Nanobody design against a Candidatus Marinimicrobia glutaredoxin

Target glutaredoxin: MKEGLKREQNTKIDVKLFVTNLCPQCVIAIDRIDRIARNNKQIDVEIVNVSNGSAGAQQFEKLTDTPYFLIQEKYVVPGTSSENYILNALKTAGAIV

Starting nanobody, numbered sequentially along the chain: QVQLQESGGGLVQAGGSLRLSCAASGITISDVTMAWYRQTPGKQRERIAIIEPDGIIRYVDSVKGRFTISRDDAKNTMYLQMNSLIPEDTAVYYCNLLEERNLIGILFWGRGTQVTVSS

Here is the predicted structure of the unmutated complex.
Amino acid sequence: MKEGLKREQNTKIDVKLFVTNLCPQCVIAIDRIDRIARNNKQIDVEIVNVSNGSAGAQQFEKLTDTPYFLIQEKYVVPGTSSENYILNALKTAGAIV
Amino acid sequence: QVQLQESGGGLVQAGGSLRLSCAASGITISDVTMAWYRQTPGKQRERIAIIEPDGIIRYVDSVKGRFTISRDDAKNTMYLQMNSLIPEDTAVYYCNLLEERNLIGILFWGRGTQVTVSS
Repeated sequence: MKEGLKREQNTKIDVKLFVTNLCPQCVIAIDRIDRIARNNKQIDVEIVNVSNGSAGAQQFEKLTDTPYFLIQEKYVVPGTSSENYILNALKTAGAIV
Repeated sequence: QVQLQESGGGLVQAGGSLRLSCAASGITISDVTMAWYRQTPGKQRERIAIIEPDGIIRYVDSVKGRFTISRDDAKNTMYLQMNSLIPEDTAVYYCNLLEERNLIGILFWGRGTQVTVSS
């Protein structure tokens, strides 16, 4: 079997976490992705609060119920997911290693 | 494999009309929420119209009354009828859909089609 080539270490995985104000589950989701990012330096996390901005526009921009992760502009994962489920989703999204 | 292909963009005079199409394969579009977005240079992509499986349709205020989203289930194609076009409607228009699964939702995007509205 051919040994796999080492991958480039500088590829970043873009993760957005969409949240709202007054959201206990969002606090939990933030804590989980922060822990994952500390252990996986290739992950770049942005927190997007859909409660900020003009009225009505915030709700129109939501893809689904908050909290949720959008990984690599493609994969949508419930923000209430366990840390292991989030990790598996990152691996599925082409997160290497 | 889900694929989306937009068509119908082009150059049009202000006050004119265009009809955009988003042809889908690999998924039945009547089962999923689909949307139109647009993006101008230097700005974030903006969602402008939504159609849900139950037939609920929503628009951003800037296009209400001028744009109409629809779908043809037999052709598996979503449409955006764009009337009374103004130069501010100039953008790349994208369609997308969200395929929700038990484990991971997947957001599929089209390649985009340019709409240019001249004065």

All structures and outcomes here are computed predictions, with no laboratory measurement behind them.

1. Does Glu52Tyr, in the nanobody's CDR2, reduce predicted affinity? Result: No, it leaves it about the same. Glu52 has no lasting target contact, whereas tyrosine hydrogen-bonds to the backbone of target Lys62, and binder Arg58 now rests on target Phe60. These contacts bring no clear benefit, and the starting design remains the parent sequence.

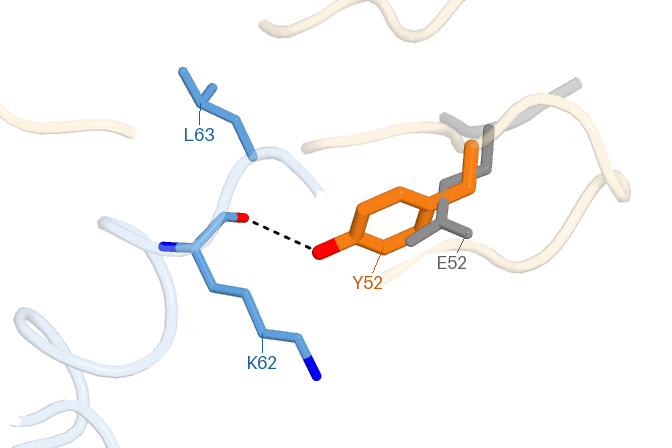
Glu52Tyr near target Lys62 and Leu63, with the old side chain gray, the new one orange and target residues blue. Each close-up shows one of several predicted models, with close polar atoms joined by dashes; the text goes by what most predictions agree on, which may be fewer bonds.

2. Is the Asn102Leu design, altered in CDR3, predicted to bind more tightly than the parent sequence? Result: Yes, more tightly. Asn102 only grazes target Tyr85 and leucine makes no steady contact, so the contacts do not explain the gain. Leu102 is carried forward.

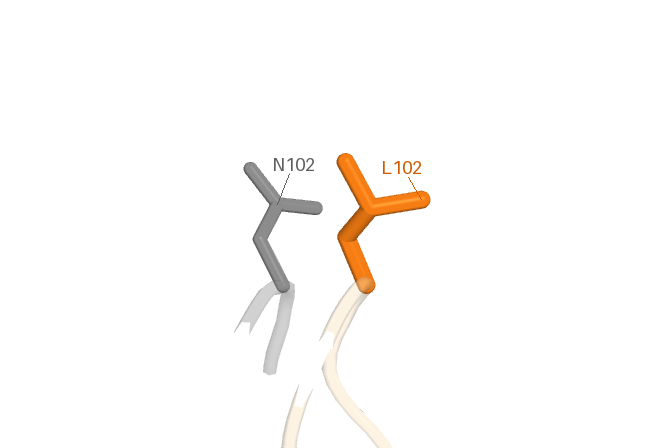
Asn102Leu, with no target residue close enough to draw.

3. What is the predicted binding outcome of Glu100Arg, Leu103Asp, Ile104Met and Gly105Ile, all in CDR3? Result: An improvement. Ile105 keeps glycine's backbone hydrogen bond with target Val76 and adds packing against Val76 and Thr64. Position 100 loses its hydrogen bond to target Thr64, 103 loses one to Tyr85, and 104 only brushes the target. The added nonpolar contact may outweigh these losses, but no replacement is tested alone. All four are kept.

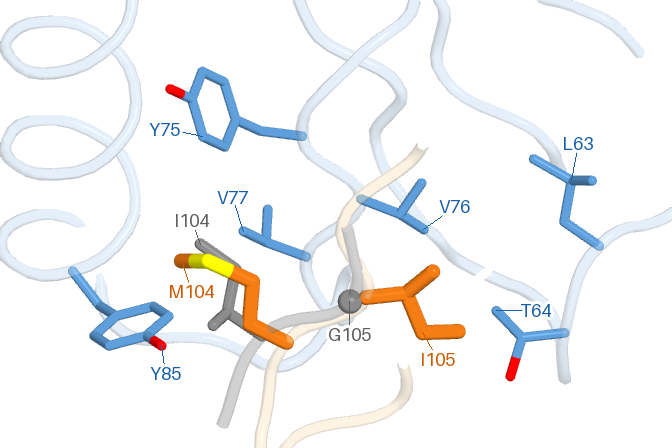
Gly105Ile and Ile104Met beside target Thr64, Tyr75, Val76, Val77 and Tyr85.

4. Would Ile50Met in CDR2, with Leu98Trp, Arg100Thr and Ile106Trp in CDR3, change predicted binding? Result: Yes, it becomes far weaker. In the parent sequence, Ile50 lies against target Phe60 and Ile106 against Lys74, while Leu98 and Arg100 skim Leu63. The new design has no reliable placement. Two bulky tryptophans may crowd the interface, though the cause is not isolated, and all four replacements are dropped.

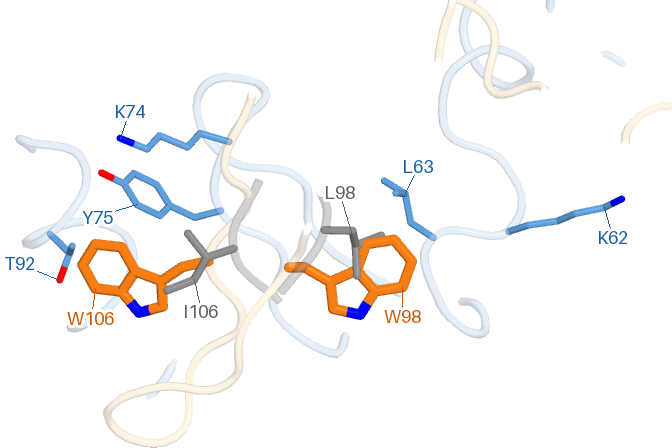
Ile106Trp and Leu98Trp near target Lys62, Leu63, Lys74 and Tyr75.

5. Do Arg58Lys in CDR2 and Ile105Glu, Leu107Val and Phe108Leu in CDR3 reduce predicted affinity? Result: Yes, greatly. Beforehand, Arg58 meets target Phe60, binder residues 105 and 107 pair backbones with target Val76 and Lys74, and Phe108 grazes Lys74. Afterwards the complex is too uncertain to read. A charge beside nonpolar Val76 is one plausible cause among several. The parent sequence stands.

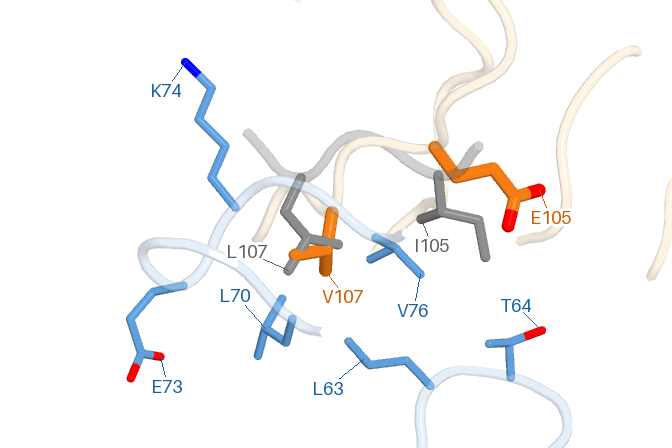
Leu107Val and Ile105Glu near target Leu63, Thr64, Lys74 and Val76.

6. Is the design with Leu107Ile alone expected to bind more tightly? Result: Yes, it is. Isoleucine retains the hydrogen bonds to target Lys74 and the packing on Lys74 and Val76, and also reaches Phe60. The binder shifts: its framework Arg47 lets go of target Phe60 and Glu61, Arg45 meets target Gln59, and Asp103 settles against target Pro78 and Tyr85. Isoleucine's branching near the backbone favors an extended strand, which may suit this pairing. Ile107 is adopted.

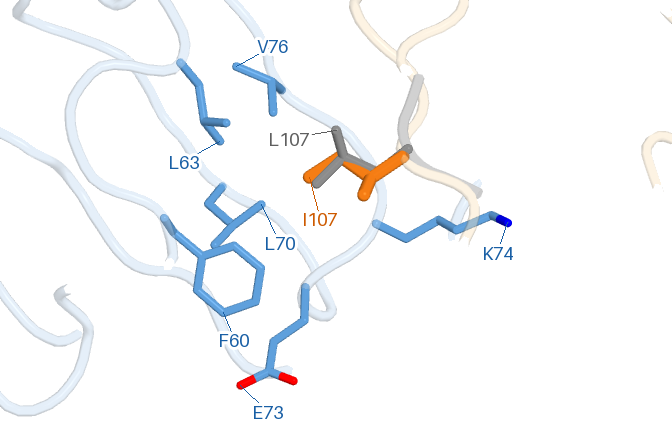
Leu107Ile among target Phe60, Leu63, Lys74 and Val76.

7. What is the predicted outcome of Ile105Glu, Ile106Phe, Ile107Tyr and Phe108Asp in CDR3? Result: A large reduction. The original four residues cover target Phe60, Lys74, Tyr75 and Val76, and their replacements yield no dependable complex. Two acids and two larger rings probably fit this largely nonpolar contact poorly, though their effects cannot be separated. None is kept.

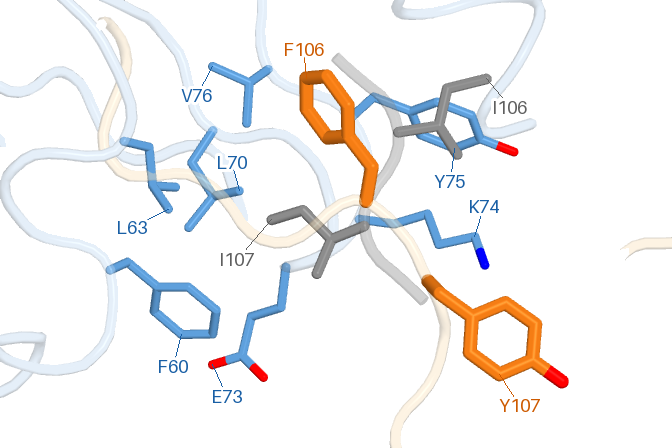
Ile107Tyr and Ile106Phe, overlaid on the earlier pose, near target Phe60, Lys74, Tyr75 and Val76.

8. Would Ile105Leu with Phe108Gly alter predicted binding? Result: Yes, it is much weaker. Ile105 normally packs on target Val76 and Phe108 on Lys74, but this design cannot be placed with confidence. Leucine branches differently, while glycine removes the ring and loosens the backbone. Either could be responsible, and both are discarded.

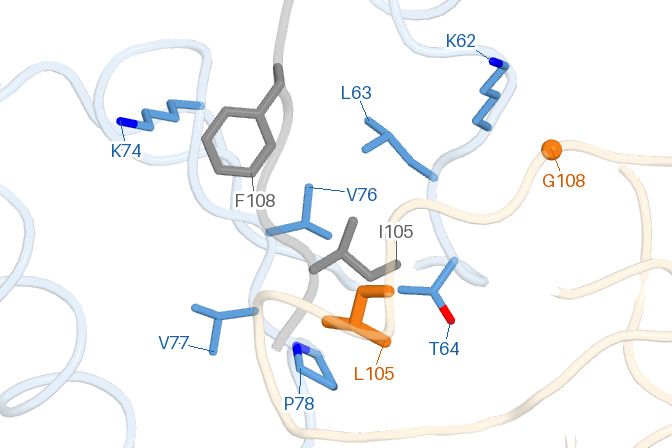
Ile105Leu and Phe108Gly near target Leu63, Thr64, Lys74 and Val76.

9. Does Ile105Arg alone lower predicted affinity? Result: Yes, sharply. Isoleucine packs and pairs backbones with target Val76, whereas arginine leaves the binding arrangement uncertain. Since glycine allows that pairing in the starting design, the likely trouble is a long, charged side chain at a nonpolar site. Ile105 stays.

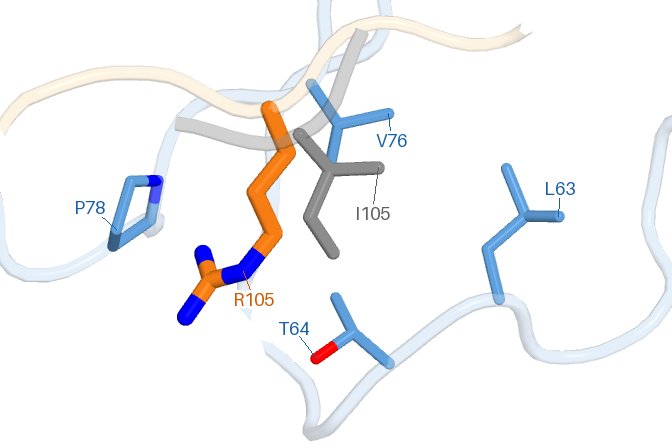
Ile105Arg near target Leu63, Thr64, Val76 and Pro78.

10. Is the Asp103Ile design, altered in CDR3, modelled as a tighter binder? Result: No, it is weaker. Aspartate lies against target Pro78 and Tyr85. Isoleucine keeps only Tyr85 and bonds to it through its backbone, while binder Met104 loses its own backbone bond to that tyrosine. The exchange suggests a less favorable seating of the loop, and Asp103 is retained.

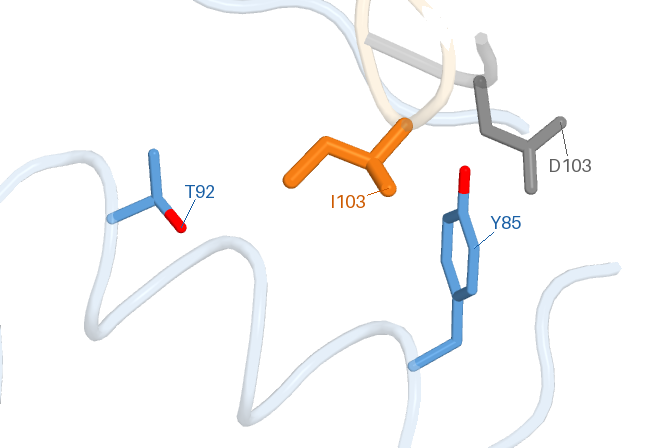
Asp103Ile, with the old binder overlaid on the new pose, near target Tyr85 and Thr92.

11. What is the predicted outcome of Met104Ile in CDR3? Result: No meaningful shift. Methionine touches target Tyr75, Val77 and Ala89, and its backbone bonds to Tyr85. Isoleucine packs on just Val77 and Tyr85. This patch seems to accept either nonpolar side chain, and the parent sequence keeps Met104.

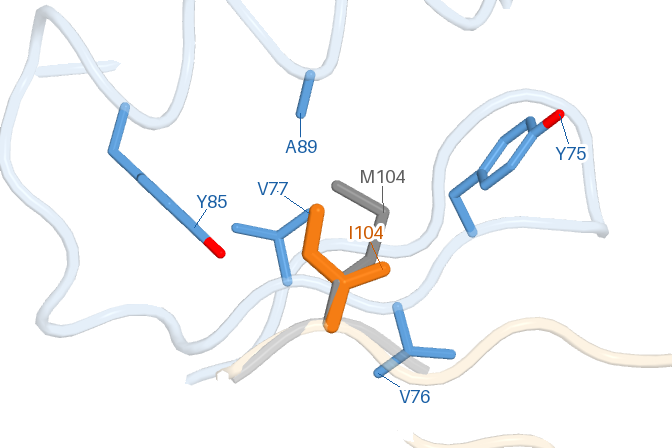
Met104Ile among target Tyr75, Val77, Tyr85 and Ala89.

12. Would Glu52Tyr together with Leu102Asp change predicted binding? Result: Yes, it becomes stronger. Neither old residue has a steady contact. Tyr52 now hydrogen-bonds to the backbone of target Glu61 and packs on Lys62, while Asp102 only brushes Tyr85. Binder Leu98 gains target Phe60, and binder Arg100 and Ile105 engage Leu63, although the Arg45 contact is lost. Tyr52 made little difference in design 1, so any benefit from it may depend on Asp102 or the intervening replacements. Both are carried forward.

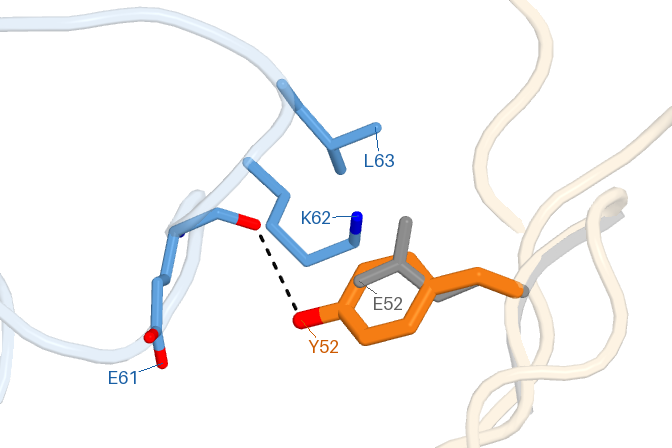
Glu52Tyr, with the old binder overlaid on the new pose, beside target Glu61, Lys62 and Leu63.

13. Does Ile106Asp in CDR3 reduce predicted affinity? Result: Yes, severely. Isoleucine lies across target Lys74 and Tyr75, and with aspartate no trustworthy complex emerges. Although an acid might pair with lysine, this position appears to need nonpolar contact with the lysine's carbon chain and the tyrosine ring. Ile106 stays.

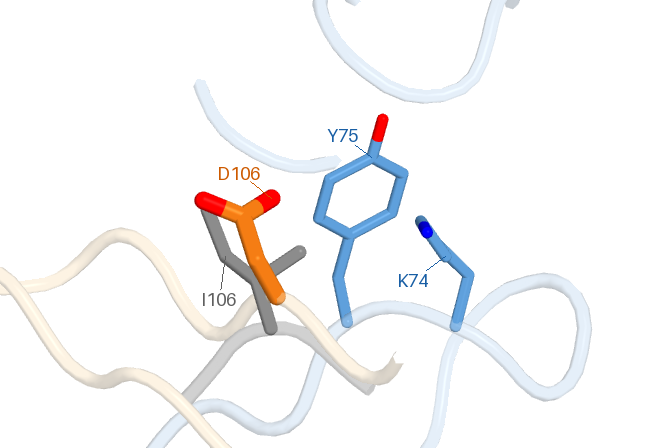
Ile106Asp, overlaid on the earlier pose, beside target Lys74 and Tyr75.

14. Is the design with Asp103Val and Ile106Leu expected to bind more tightly? Result: No, far more weakly. Asp103 rests on target Pro78 and Tyr85, and Ile106 on Lys74 and Tyr75, but the new pair gives no reliable pose. Valine may share isoleucine's drawback at 103, and shape may matter at 106. Neither replacement is isolated, and neither is kept.

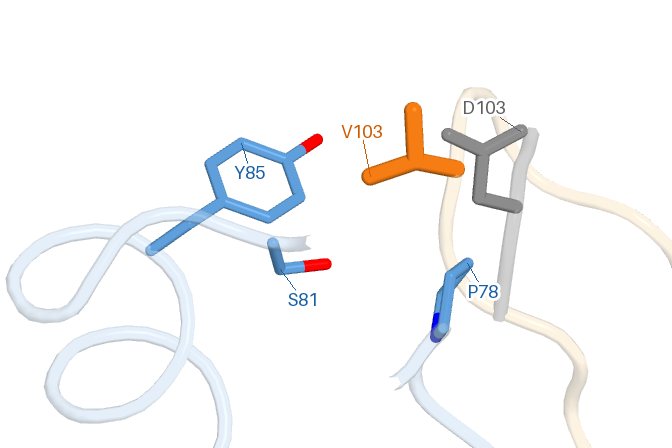
Asp103Val near target Pro78, Ser81 and Tyr85.

15. What is the predicted outcome of Tyr52Arg? Result: A reduction. Arginine loses tyrosine's hold on target Glu61 and Lys62, and binder residues 98, 100 and 105 lose their contacts with target Phe60 or Leu63. In this parent sequence the ring seems to steady the target loop against the binder, whereas a positive charge may be unwelcome near Lys62. Tyr52 remains.

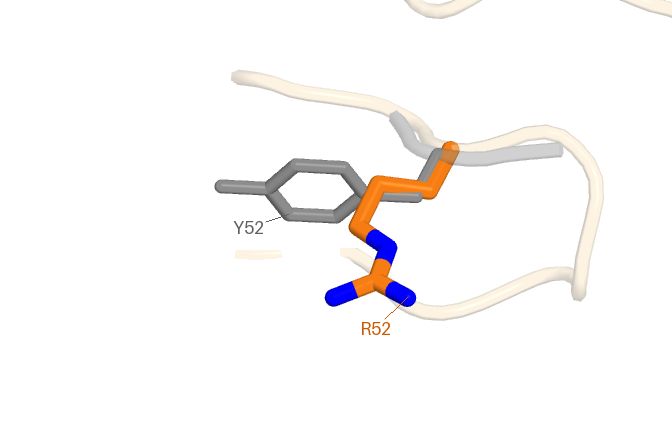
Tyr52Arg, with the old binder overlaid on the new pose and no target residue close enough to draw.

16. Would Arg100Tyr in CDR3 change predicted binding? Result: Yes, it becomes far weaker. Arginine hydrogen-bonds to the backbone of target Leu63, while tyrosine finds no steady partner. Binder Tyr52 and Leu98 also lose their target contacts. A flexible polar side chain probably reaches this loop more easily than a rigid ring, and these contacts appear to support one another. Arg100 is retained.

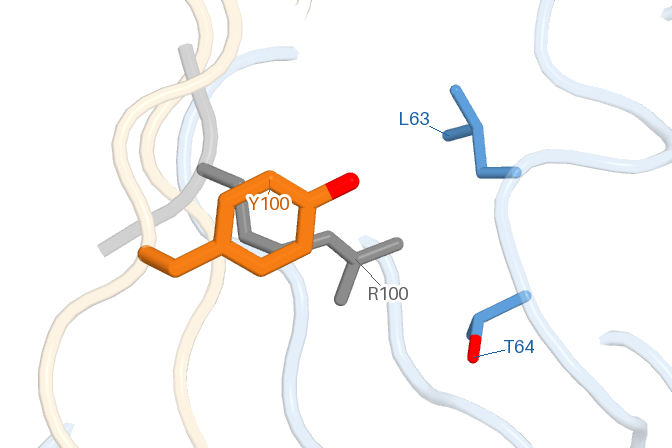
Arg100Tyr near target Leu63 and Thr64.

17. Do Ile105Pro and Ile107Glu reduce predicted affinity? Result: Yes, drastically. The isoleucines pair backbones with target Val76 and Lys74. The altered binder sits elsewhere, with Pro105 on target Val27, Ile28 and Asp31, and Glu107 on Val27. Proline lacks a backbone NH and glutamate puts charge into a nonpolar contact, so either could undo the pairing. Both are dropped.

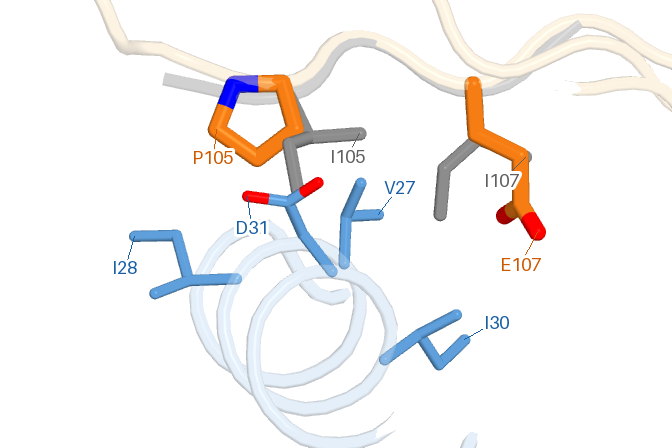
Ile105Pro and Ile107Glu, with the old binder overlaid on the new pose, near target Val27, Ile28 and Asp31.

Design 12 is the best overall, with a confidently modelled interface and far better predicted binding than the start. It carries Glu52Tyr, Glu100Arg, Asn102Asp, Leu103Asp, Ile104Met, Gly105Ile and Leu107Ile.

Final nanobody: QVQLQESGGGLVQAGGSLRLSCAASGITISDVTMAWYRQTPGKQRERIAIIYPDGIIRYVDSVKGRFTISRDDAKNTMYLQMNSLIPEDTAVYYCNLLERRDDMIIIFWGRGTQVTVSS

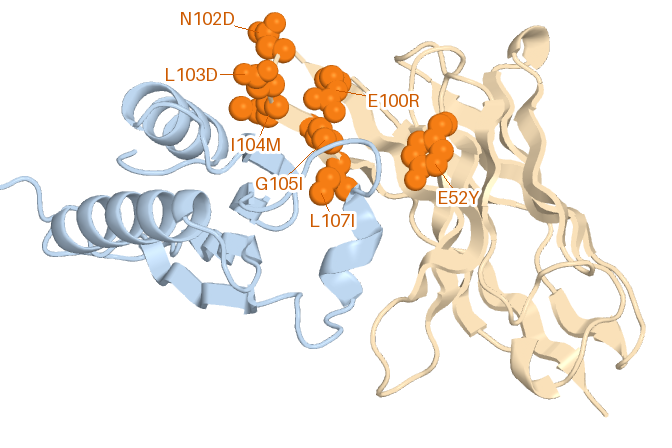
The final complex, with the target pale blue, the binder pale orange and side chains differing from the start as orange spheres.

The predictions favor a CDR3 that pairs its backbone with target Lys74 and Val76. Isoleucines at binder positions 105, 106 and 107 cover that strand and reach target Phe60 and Leu63, with binder Phe108 resting on Lys74. Near target Tyr85, aspartate is preferred to isoleucine at 103, while 104 accepts methionine or isoleucine.

On the target loop from Glu61 to Leu63, the predictions favor binder Tyr52 and Arg100, both hydrogen-bonding to the target's backbone. Binder Asp54 and Arg58 add salt bridges to target Lys62 and Glu61, respectively.

The clearest things to avoid are arginine at 52 or 105, aspartate at 106 and tyrosine at 100. Other changes across 105 to 108, including charges, larger rings, proline and glycine, fare badly in combination, so their individual costs remain uncertain.